The target is the type I restriction-modification enzyme R subunit C-terminal domain-containing protein from Saccharomonospora azurea.

Target sequence: MRSLVGLERESVVEALSEFLDDTTFSSKQIEFLRLIVDHLTQNGVMEPSVLYDPPFTDYAPSGPEVLFPSERLNQLHIRLAEINARARHVVDRSVS

Starting minibinder: MSNENLTKKEQIQDILMDIFELVVGLNITFVLYDDDLSKEEKEERFDKTMKKADKAFEKFIKNFSPRMKKRLRKRFKKFKKELRKELNQ

The two are predicted to dock like this:
């Protein structure tokens, strides 16, 4: 498991949590987004298949399509691909 | 400068910014696609959401170096401009 810098990770989680609490999302949408934030902050990458496994299925049993319109899912997938590509360039394949 | 080598900590901060933009962008998409809102109501909601995102953004970068704050503020300004273009189309 790749870890992020602790204080910076906690800062983004806290800032996004406050933002999400003051939005028009439903409670299920908020919790699903919190799981995404938690996964990315813990792992640095997020394969799209993860959205179809526990604990995400607790809020969207048949996938995120239950919670979000297709336009939002398209943007989510595009952004995840960009995040994964950037994170993989950061990973040093040598000892460092 | 733009091609300057970022430390590993700074590269992680860029990834955290990607996550921040993802969440804010998804929230704005709900405003833009709400057929029950007039154009004026969409603009009002957009502005309210951006004010909240500004507050959250400054909290997010609070402890970053001055160099990273400058870099990420420039990036966030561009991101907000692109979102406003979507509102106006």
């Amino acid at each position: 498991m790749r870890s992020l810098v602790g204080l910076e990770r906690e800062s983004v989680v806290e800032a996004l949590s406050e933002f999400l609490d003051d939005t028009t999302f439903s409670s299920k949408q908020i919790e699903f987004l919190r799981l995404i934030v938690d996964h990315l902050t813990q792992n640095g990458v997020m394969e799209p298949s993860v959205l179809y496994d526990p604990p995400f299925t607790d809020y969207a049993p048949s996938g995120p399509e239950v919670l979000f319109p297709s336009e939002r899912l398209n943007q989510l997938h595009i952004r995840l691909a960009e995040i994964n590509a950037r994170a993989r360039h950061v990973v040093d394949r040598s000892v460092s | 400068m733009s091609n300057e080598n970022l430390t590993k900590k700074e590269q992680i901060q860029d990834i955290l910014m990607d996550i921040f933009e993802l969440v804010v962008g998804l929230n704005i998409t709900f405003v833009l696609y709400d057929d029950d809102l007039s154009k004026e109501e969409k603009e009002e909601r957009f502005d309210k959401t951006m004010k909240k995102a500004d507050k959250a953004f400054e909290k997010f970068i609070k402890n970053f170096s001055p160099r990273m704050k400058k870099r990420l503020r420039k990036r966030f300004k561009k991101f907000k401009k692109e979102l406003r273009k979507e509102l106006n189309q």

Nothing here is measured: every structure and outcome comes from a prediction model.

We begin with two binder mutations, Arg45Ser and Ala53Phe, and the candidate scores below the starting design. Arg45 only grazes target Thr24, while Ala53 sits against target Phe19. The model cannot place this candidate reliably, perhaps because a ring is too bulky at position 53.

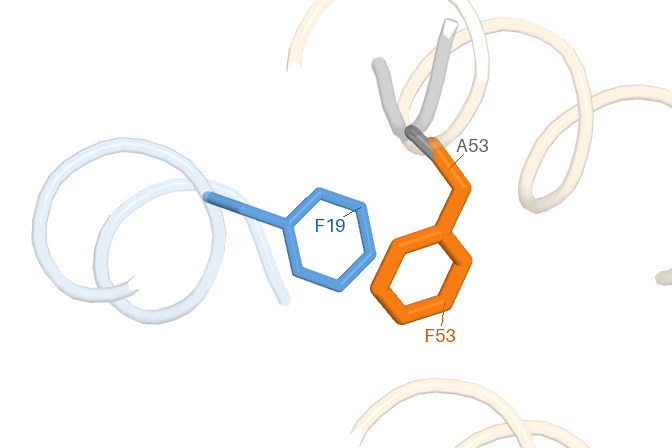
Ala53Phe beside target Phe19, with the old side chain gray, the new one orange and the target blue. In every panel, a dashed line is a polar contact in that particular model; the text goes by what most predictions agree on, which may be fewer bonds.

Ile19Ala with Arg45Ser is predicted to be tolerated, and the starting design remains the incumbent. The binder's Ala19 still reaches target Leu40 and adds Val37, while Ser45 makes no lasting contact. Since Ser45 is accommodated here, Phe53 becomes the likelier cause of the previous setback.

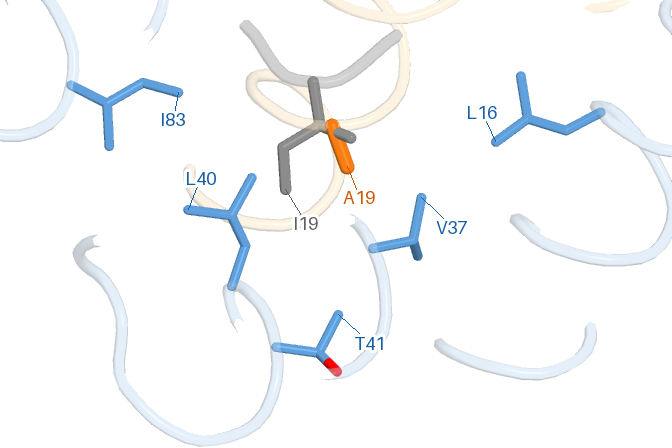
Ile19Ala among target Leu16, Val37 and Leu40.

Next come Phe30Leu and Ala56Met, which make predicted binding weaker. The binder's Phe30 lies among target Phe25, Gln29, Phe68 and Pro69, and Ala56 faces target Ala15. Shrinking one could leave a gap and enlarging the other could crowd the interface, but the pose is too uncertain to tell.

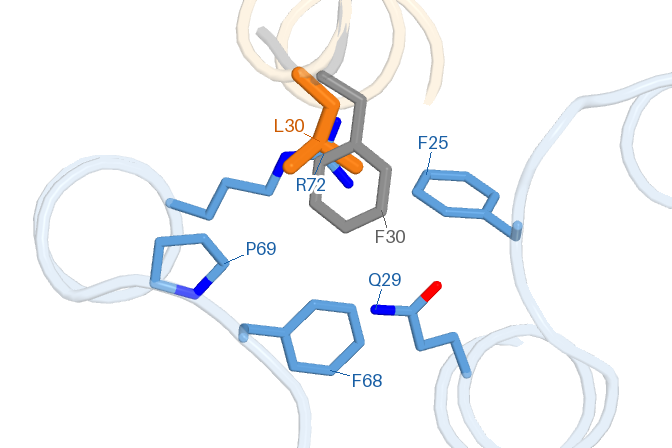
Phe30Leu, overlaid on the earlier pose, near target Phe25, Phe68 and Pro69.

With Leu22Pro and Lys59Gly, the binder is less likely to bind, by the model. Leu22 rests on target Leu76 and Arg79, and Lys59 forms salt bridges with target Glu14 and Glu18. No dependable pose emerges, possibly because proline and glycine both tend to destabilize helices.

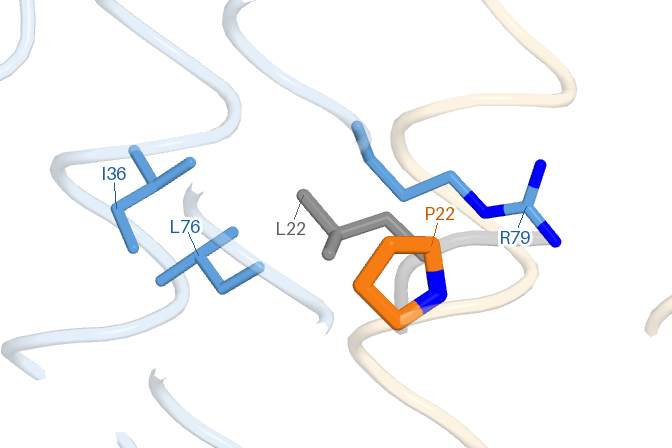
Leu22Pro near target Leu76 and Arg79.

Tyr33Ser and Phe64Ser together are predicted to be harmless, and the incumbent stays. The binder's Tyr33 touches target Glu71, its loop residue Phe64 just brushes target Glu8, and neither serine holds a contact. Both rings seem dispensable in this design.

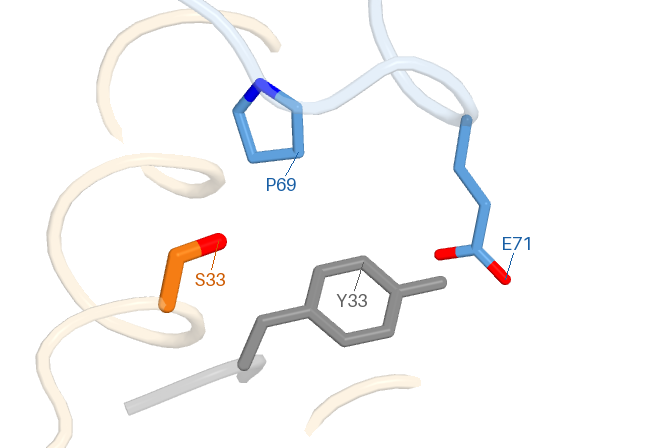
Tyr33Ser near target Pro69 and Glu71.

Leu16Asp with Phe64Ala scores far above the incumbent and takes its place. The binder's Leu16 lies against target Leu4, Glu8 and Val12; Asp16 keeps Val12 and forms a salt bridge with target Arg9. Elsewhere, binder Asp14 pairs with target Arg86. Ala64 makes no stable contact, and the previous candidate shed that ring without benefit, so I suspect the new charge at 16, although it is not tested alone.

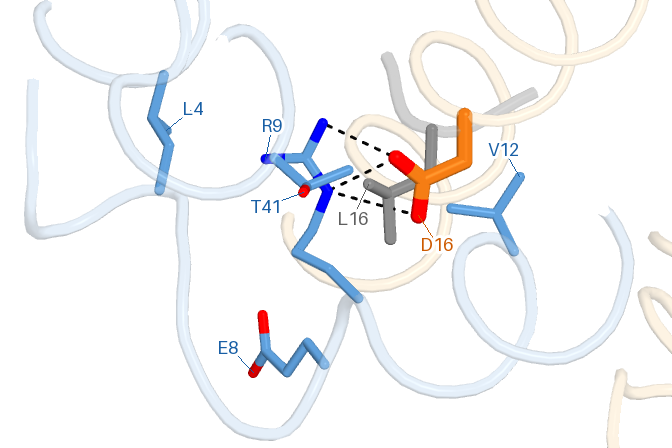
Leu16Asp among target Glu8, Arg9 and Val12.

On this new background, Phe20Met with Val24Tyr is predicted to be severely damaging. Met20 keeps target Leu16 and adds Val12, and Tyr24 meets target Phe19 as the valine does. Binder Val23 trades target Val37 for Phe19, hinting at a shifted fit, but the contacts hardly explain so large a drop.

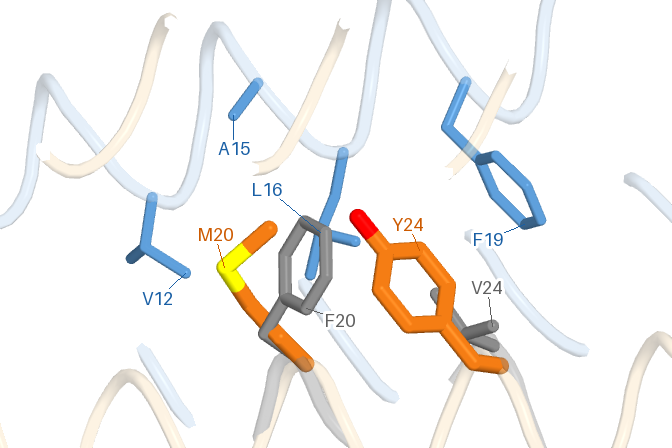
Phe20Met and Val24Tyr facing target Val12, Leu16 and Phe19.

Now take Lys8Pro and Gln11Phe: this candidate scores below the incumbent. Both original side chains lean on target Val90. Pro8 gives that up and only skims target Arg93, while Phe11 spreads across target Arg86, His89 and Val90. Broader contact at 11 apparently does not ensure a gain with a proline nearby.

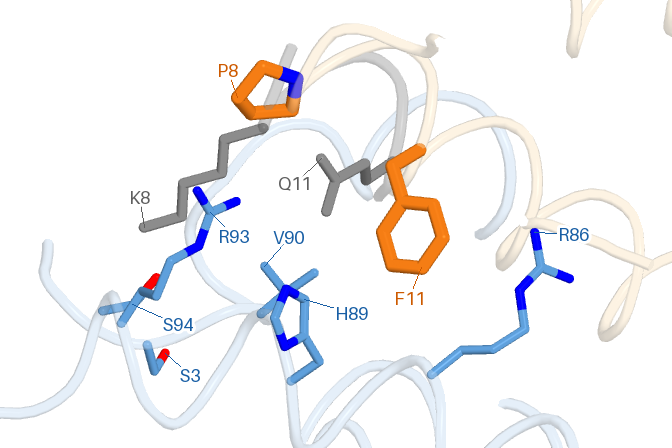
Gln11Phe and Lys8Pro near target His89, Val90 and Arg93.

Phe60Arg plus Glu86Lys leaves predicted binding much weaker. The binder's Phe60 covers target Ser11 and Val12, and its Glu86 pairs with target Arg72. The model finds no trustworthy arrangement afterward. Putting a charge against valine and turning an attraction into a repulsion could each be responsible.

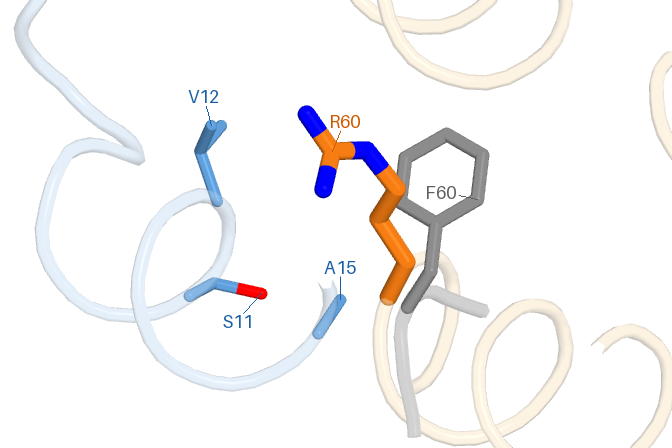
Phe60Arg beside target Ser11, Val12 and Ala15.

For Ile12Glu with Glu21Gln, the model finds binding far less likely. Ile12 lies along target Arg9, whereas Glu12 makes only glancing contact with it and Val90. Gln21 loses the glutamate's salt bridge to target Arg79. An acid near an arginine, it seems, does not guarantee a pairing.

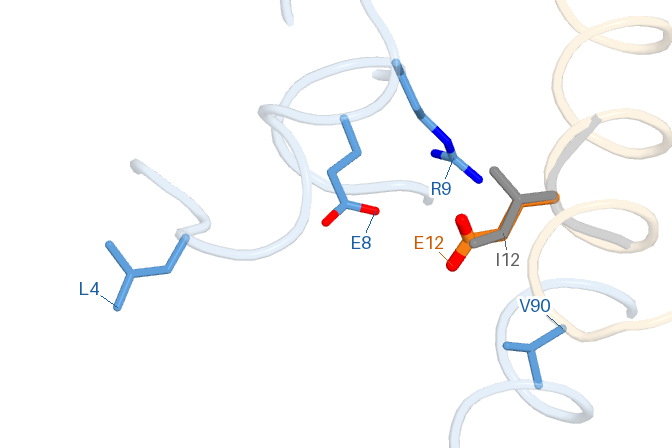
Ile12Glu near target Arg9 and Val90.

The pair Asp16Gln and Leu26Ile is predicted to be very harmful. Gln16 retains target Val12 but loses the Arg9 salt bridge. Leu26 reaches target Leu33, Phe68 and Arg72, while isoleucine, branching closer to the backbone, keeps only Leu33. Both losses may contribute.

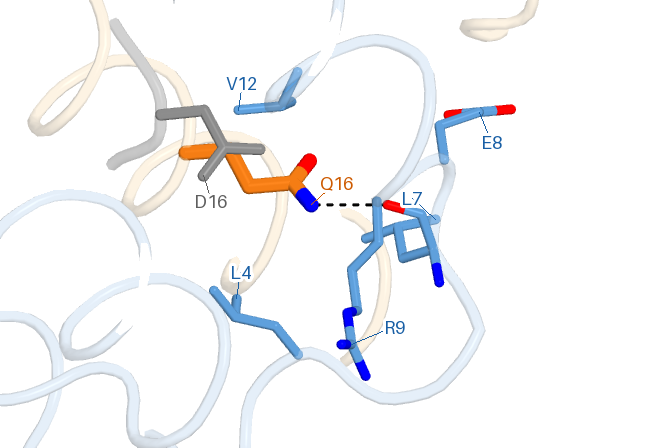
Asp16Gln near target Arg9 and Val12.

Asn27Ala together with Val31Ile is predicted to be advantageous, and this becomes the incumbent. Asn27 touches target Phe19 and Leu33; Ala27 sits against Phe19 and Phe25. The longer Ile31 also reaches target Phe25, which valine does not hold. Nonpolar surfaces plausibly suit these rings better, though we cannot divide the credit. The gain comes even as binder Glu21 loses its bridge to target Arg79.

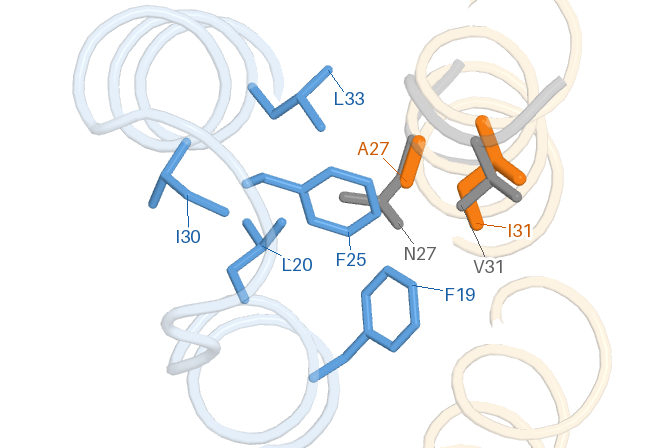
Asn27Ala and Val31Ile beside target Phe19, Phe25 and Leu33.

Asp16Asn and Arg75Ala yield a candidate that scores below the new incumbent. Asn16 hydrogen-bonds to the backbone of target Glu8 and keeps Val12, but loses Arg9. Ala75 removes a positive charge near target Arg86, which ought to help. Because asparagine is nearly aspartate's shape, the missing negative charge is my leading explanation.

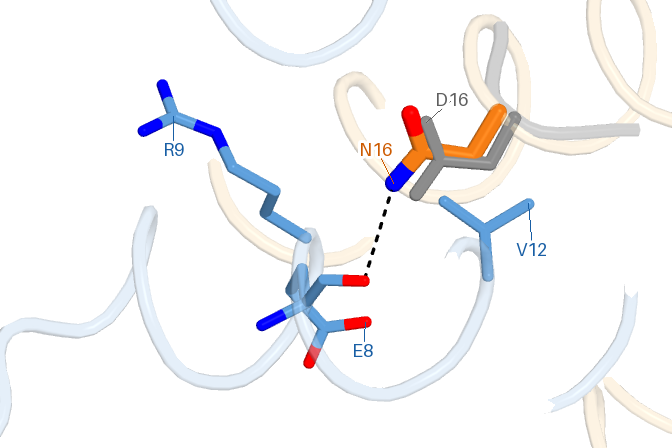
Asp16Asn among target Glu8, Arg9 and Val12.

Predicted binding with Leu26Gln and Glu86Asp is weaker. The binder's Asp86 preserves the salt bridge to target Arg72. Gln26 keeps target Phe68 but lets go of Leu33, suggesting that a polar amide is a poor substitute for leucine in this greasy spot.

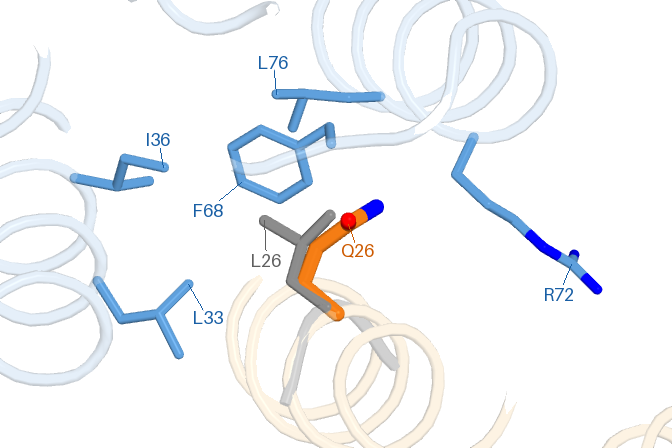
Leu26Gln near target Leu33 and Phe68.

Arg45Trp with Lys52Leu scores level with the incumbent and is not carried forward. Trp45, like the arginine, scarcely meets target Thr24. Leu52 keeps target Phe19 and exchanges the lysine's hydrogen bond to the Asp21 backbone for contact with Asp22 and Thr23, apparently an even trade.

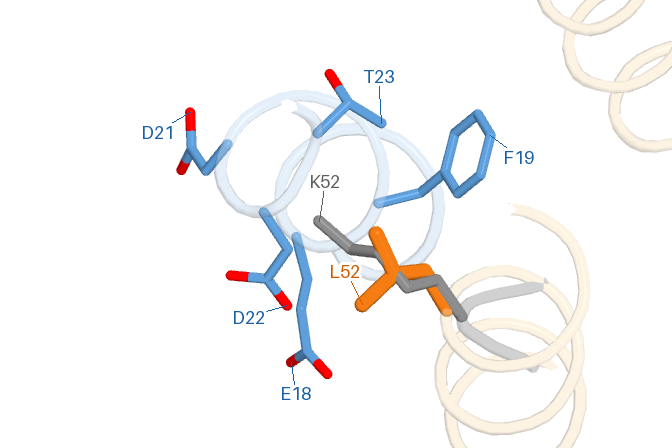
Lys52Leu beside target Phe19, Asp21, Asp22 and Thr23.

Combining Asp16Lys and Phe20Tyr is predicted to be harmful. Tyr20 stays on target Leu16, as phenylalanine does. Lys16 touches target Glu8 and Val12 and hydrogen-bonds to the Glu8 backbone, but the Arg9 bridge is gone. The reversed charge is a likely cost, though the added hydroxyl at 20 may also matter.

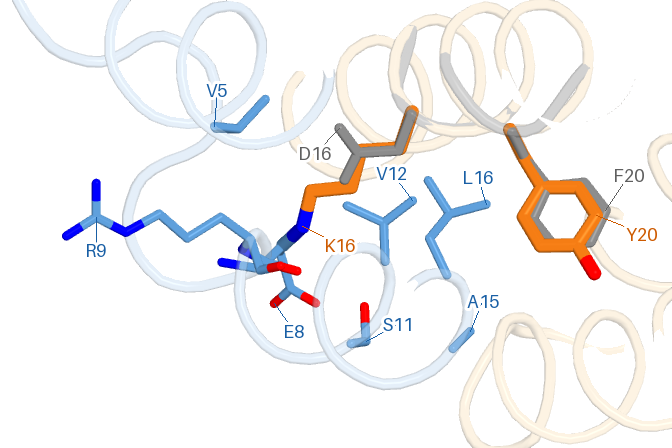
Asp16Lys and Phe20Tyr near target Glu8, Arg9, Val12 and Leu16.

Gln11Lys and Thr49Val leave predicted binding essentially unchanged, so the incumbent holds. Lys11 maintains contact with target Val90, though it brings a positive charge near target Arg93. Valine, shaped much like threonine, meets the same target rings, Phe19 and Phe25, so the hydroxyl at 49 appears unnecessary.

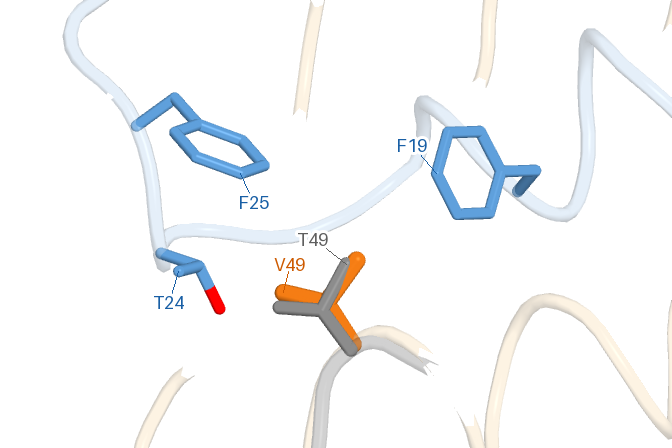
Thr49Val against target Phe19 and Phe25.

Ile15Leu with Tyr33Leu is predicted to be tolerated, without displacing the incumbent. Leu15 keeps target Arg86 and Ala87 and adds Val90. Leu33 on the binder retains target Pro69 but gives up Arg72 and the tyrosine's hydrogen bond to Glu71. As with serine earlier, losing this tyrosine seems to cost little.

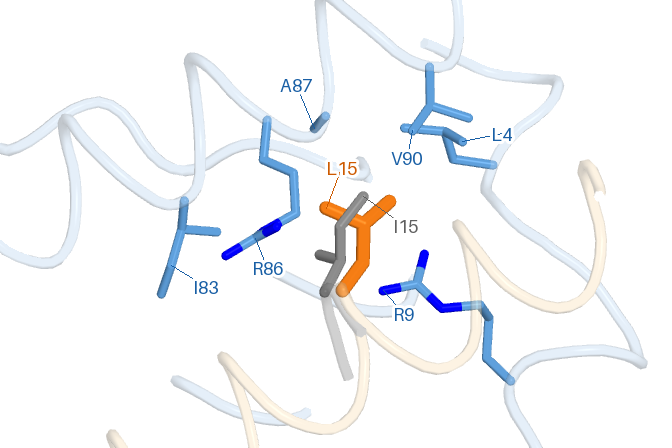
Ile15Leu among target Arg86, Ala87 and Val90.

With Asp16Leu and Leu26Tyr, the candidate scores far below the incumbent. The restored leucine touches target Glu8 and Val12 but cannot form the Arg9 bridge. Tyr26 keeps target Phe68, loses Leu33, and contacts Arg72 and Leu76, hydrogen-bonding to their backbones. Those additions evidently fail to make up for what the two positions surrender.

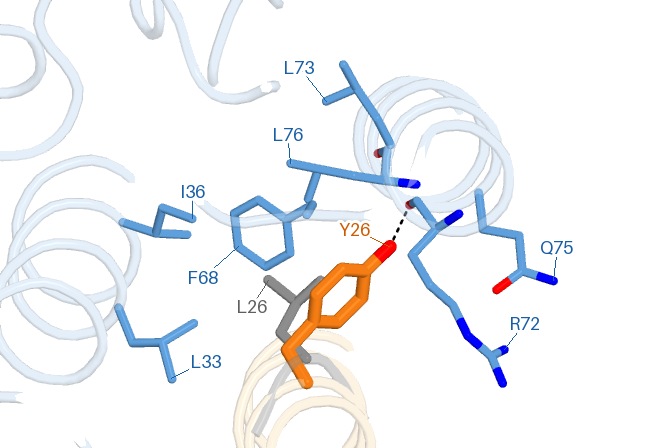
Leu26Tyr among target Leu33, Phe68, Arg72 and Leu76.

The best design overall therefore carries Leu16Asp, Phe64Ala, Asn27Ala and Val31Ile. It scores far above the start, and the model is confident in its interface.

Final sequence: MSNENLTKKEQIQDIDMDIFELVVGLAITFILYDDDLSKEEKEERFDKTMKKADKAFEKFIKNASPRMKKRLRKRFKKFKKELRKELNQ

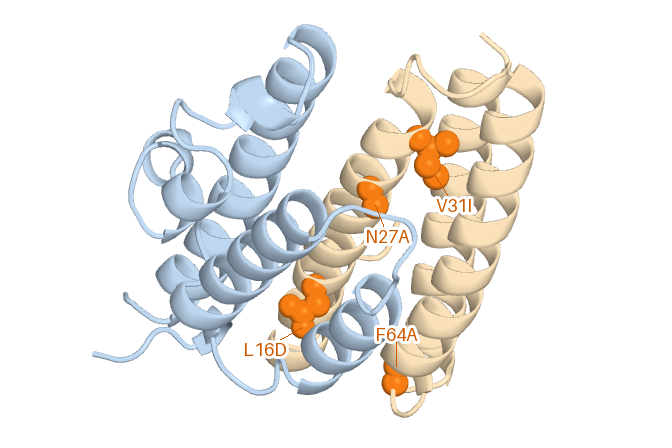
The whole final complex, with the target pale blue, the binder pale orange and the mutated side chains as orange spheres.

So what does this target want? The predictions favor aspartate at binder position 16, paired with target Arg9. Every candidate replacing it with glutamine, asparagine, lysine or leucine scores lower, though each also carries a second mutation. They favor a nonpolar face along the rest of the first helix: Phe20 on target Leu16, Val23 among target Leu16, Leu20, Leu33 and Val37, Leu26 and Phe30 against target Leu33 and Phe68, and small Ala27 with longer Ile31 on target Phe25.

On the second helix, the predictions favor keeping Ala53 and Ala56 small against target Phe19 and Ala15, with Phe60 over target Val12. Complementary charges complete the modelled interface: binder Asp14 and Asp18 with target Arg86, binder Lys59 with target Glu18, and binder Glu86 with target Arg72. Binder positions 33, 45 and 64 appear forgiving, and 15, 19, 49 and 52 accept the nonpolar replacements tried.

The patterns to avoid, as far as paired mutations can reveal them, are proline or glycine in the contacting helices, bulk at 24, 53 or 56, charge at 12 or 60, replacing Leu26, and a positive side chain facing the target's arginines at binder positions 16 or 86.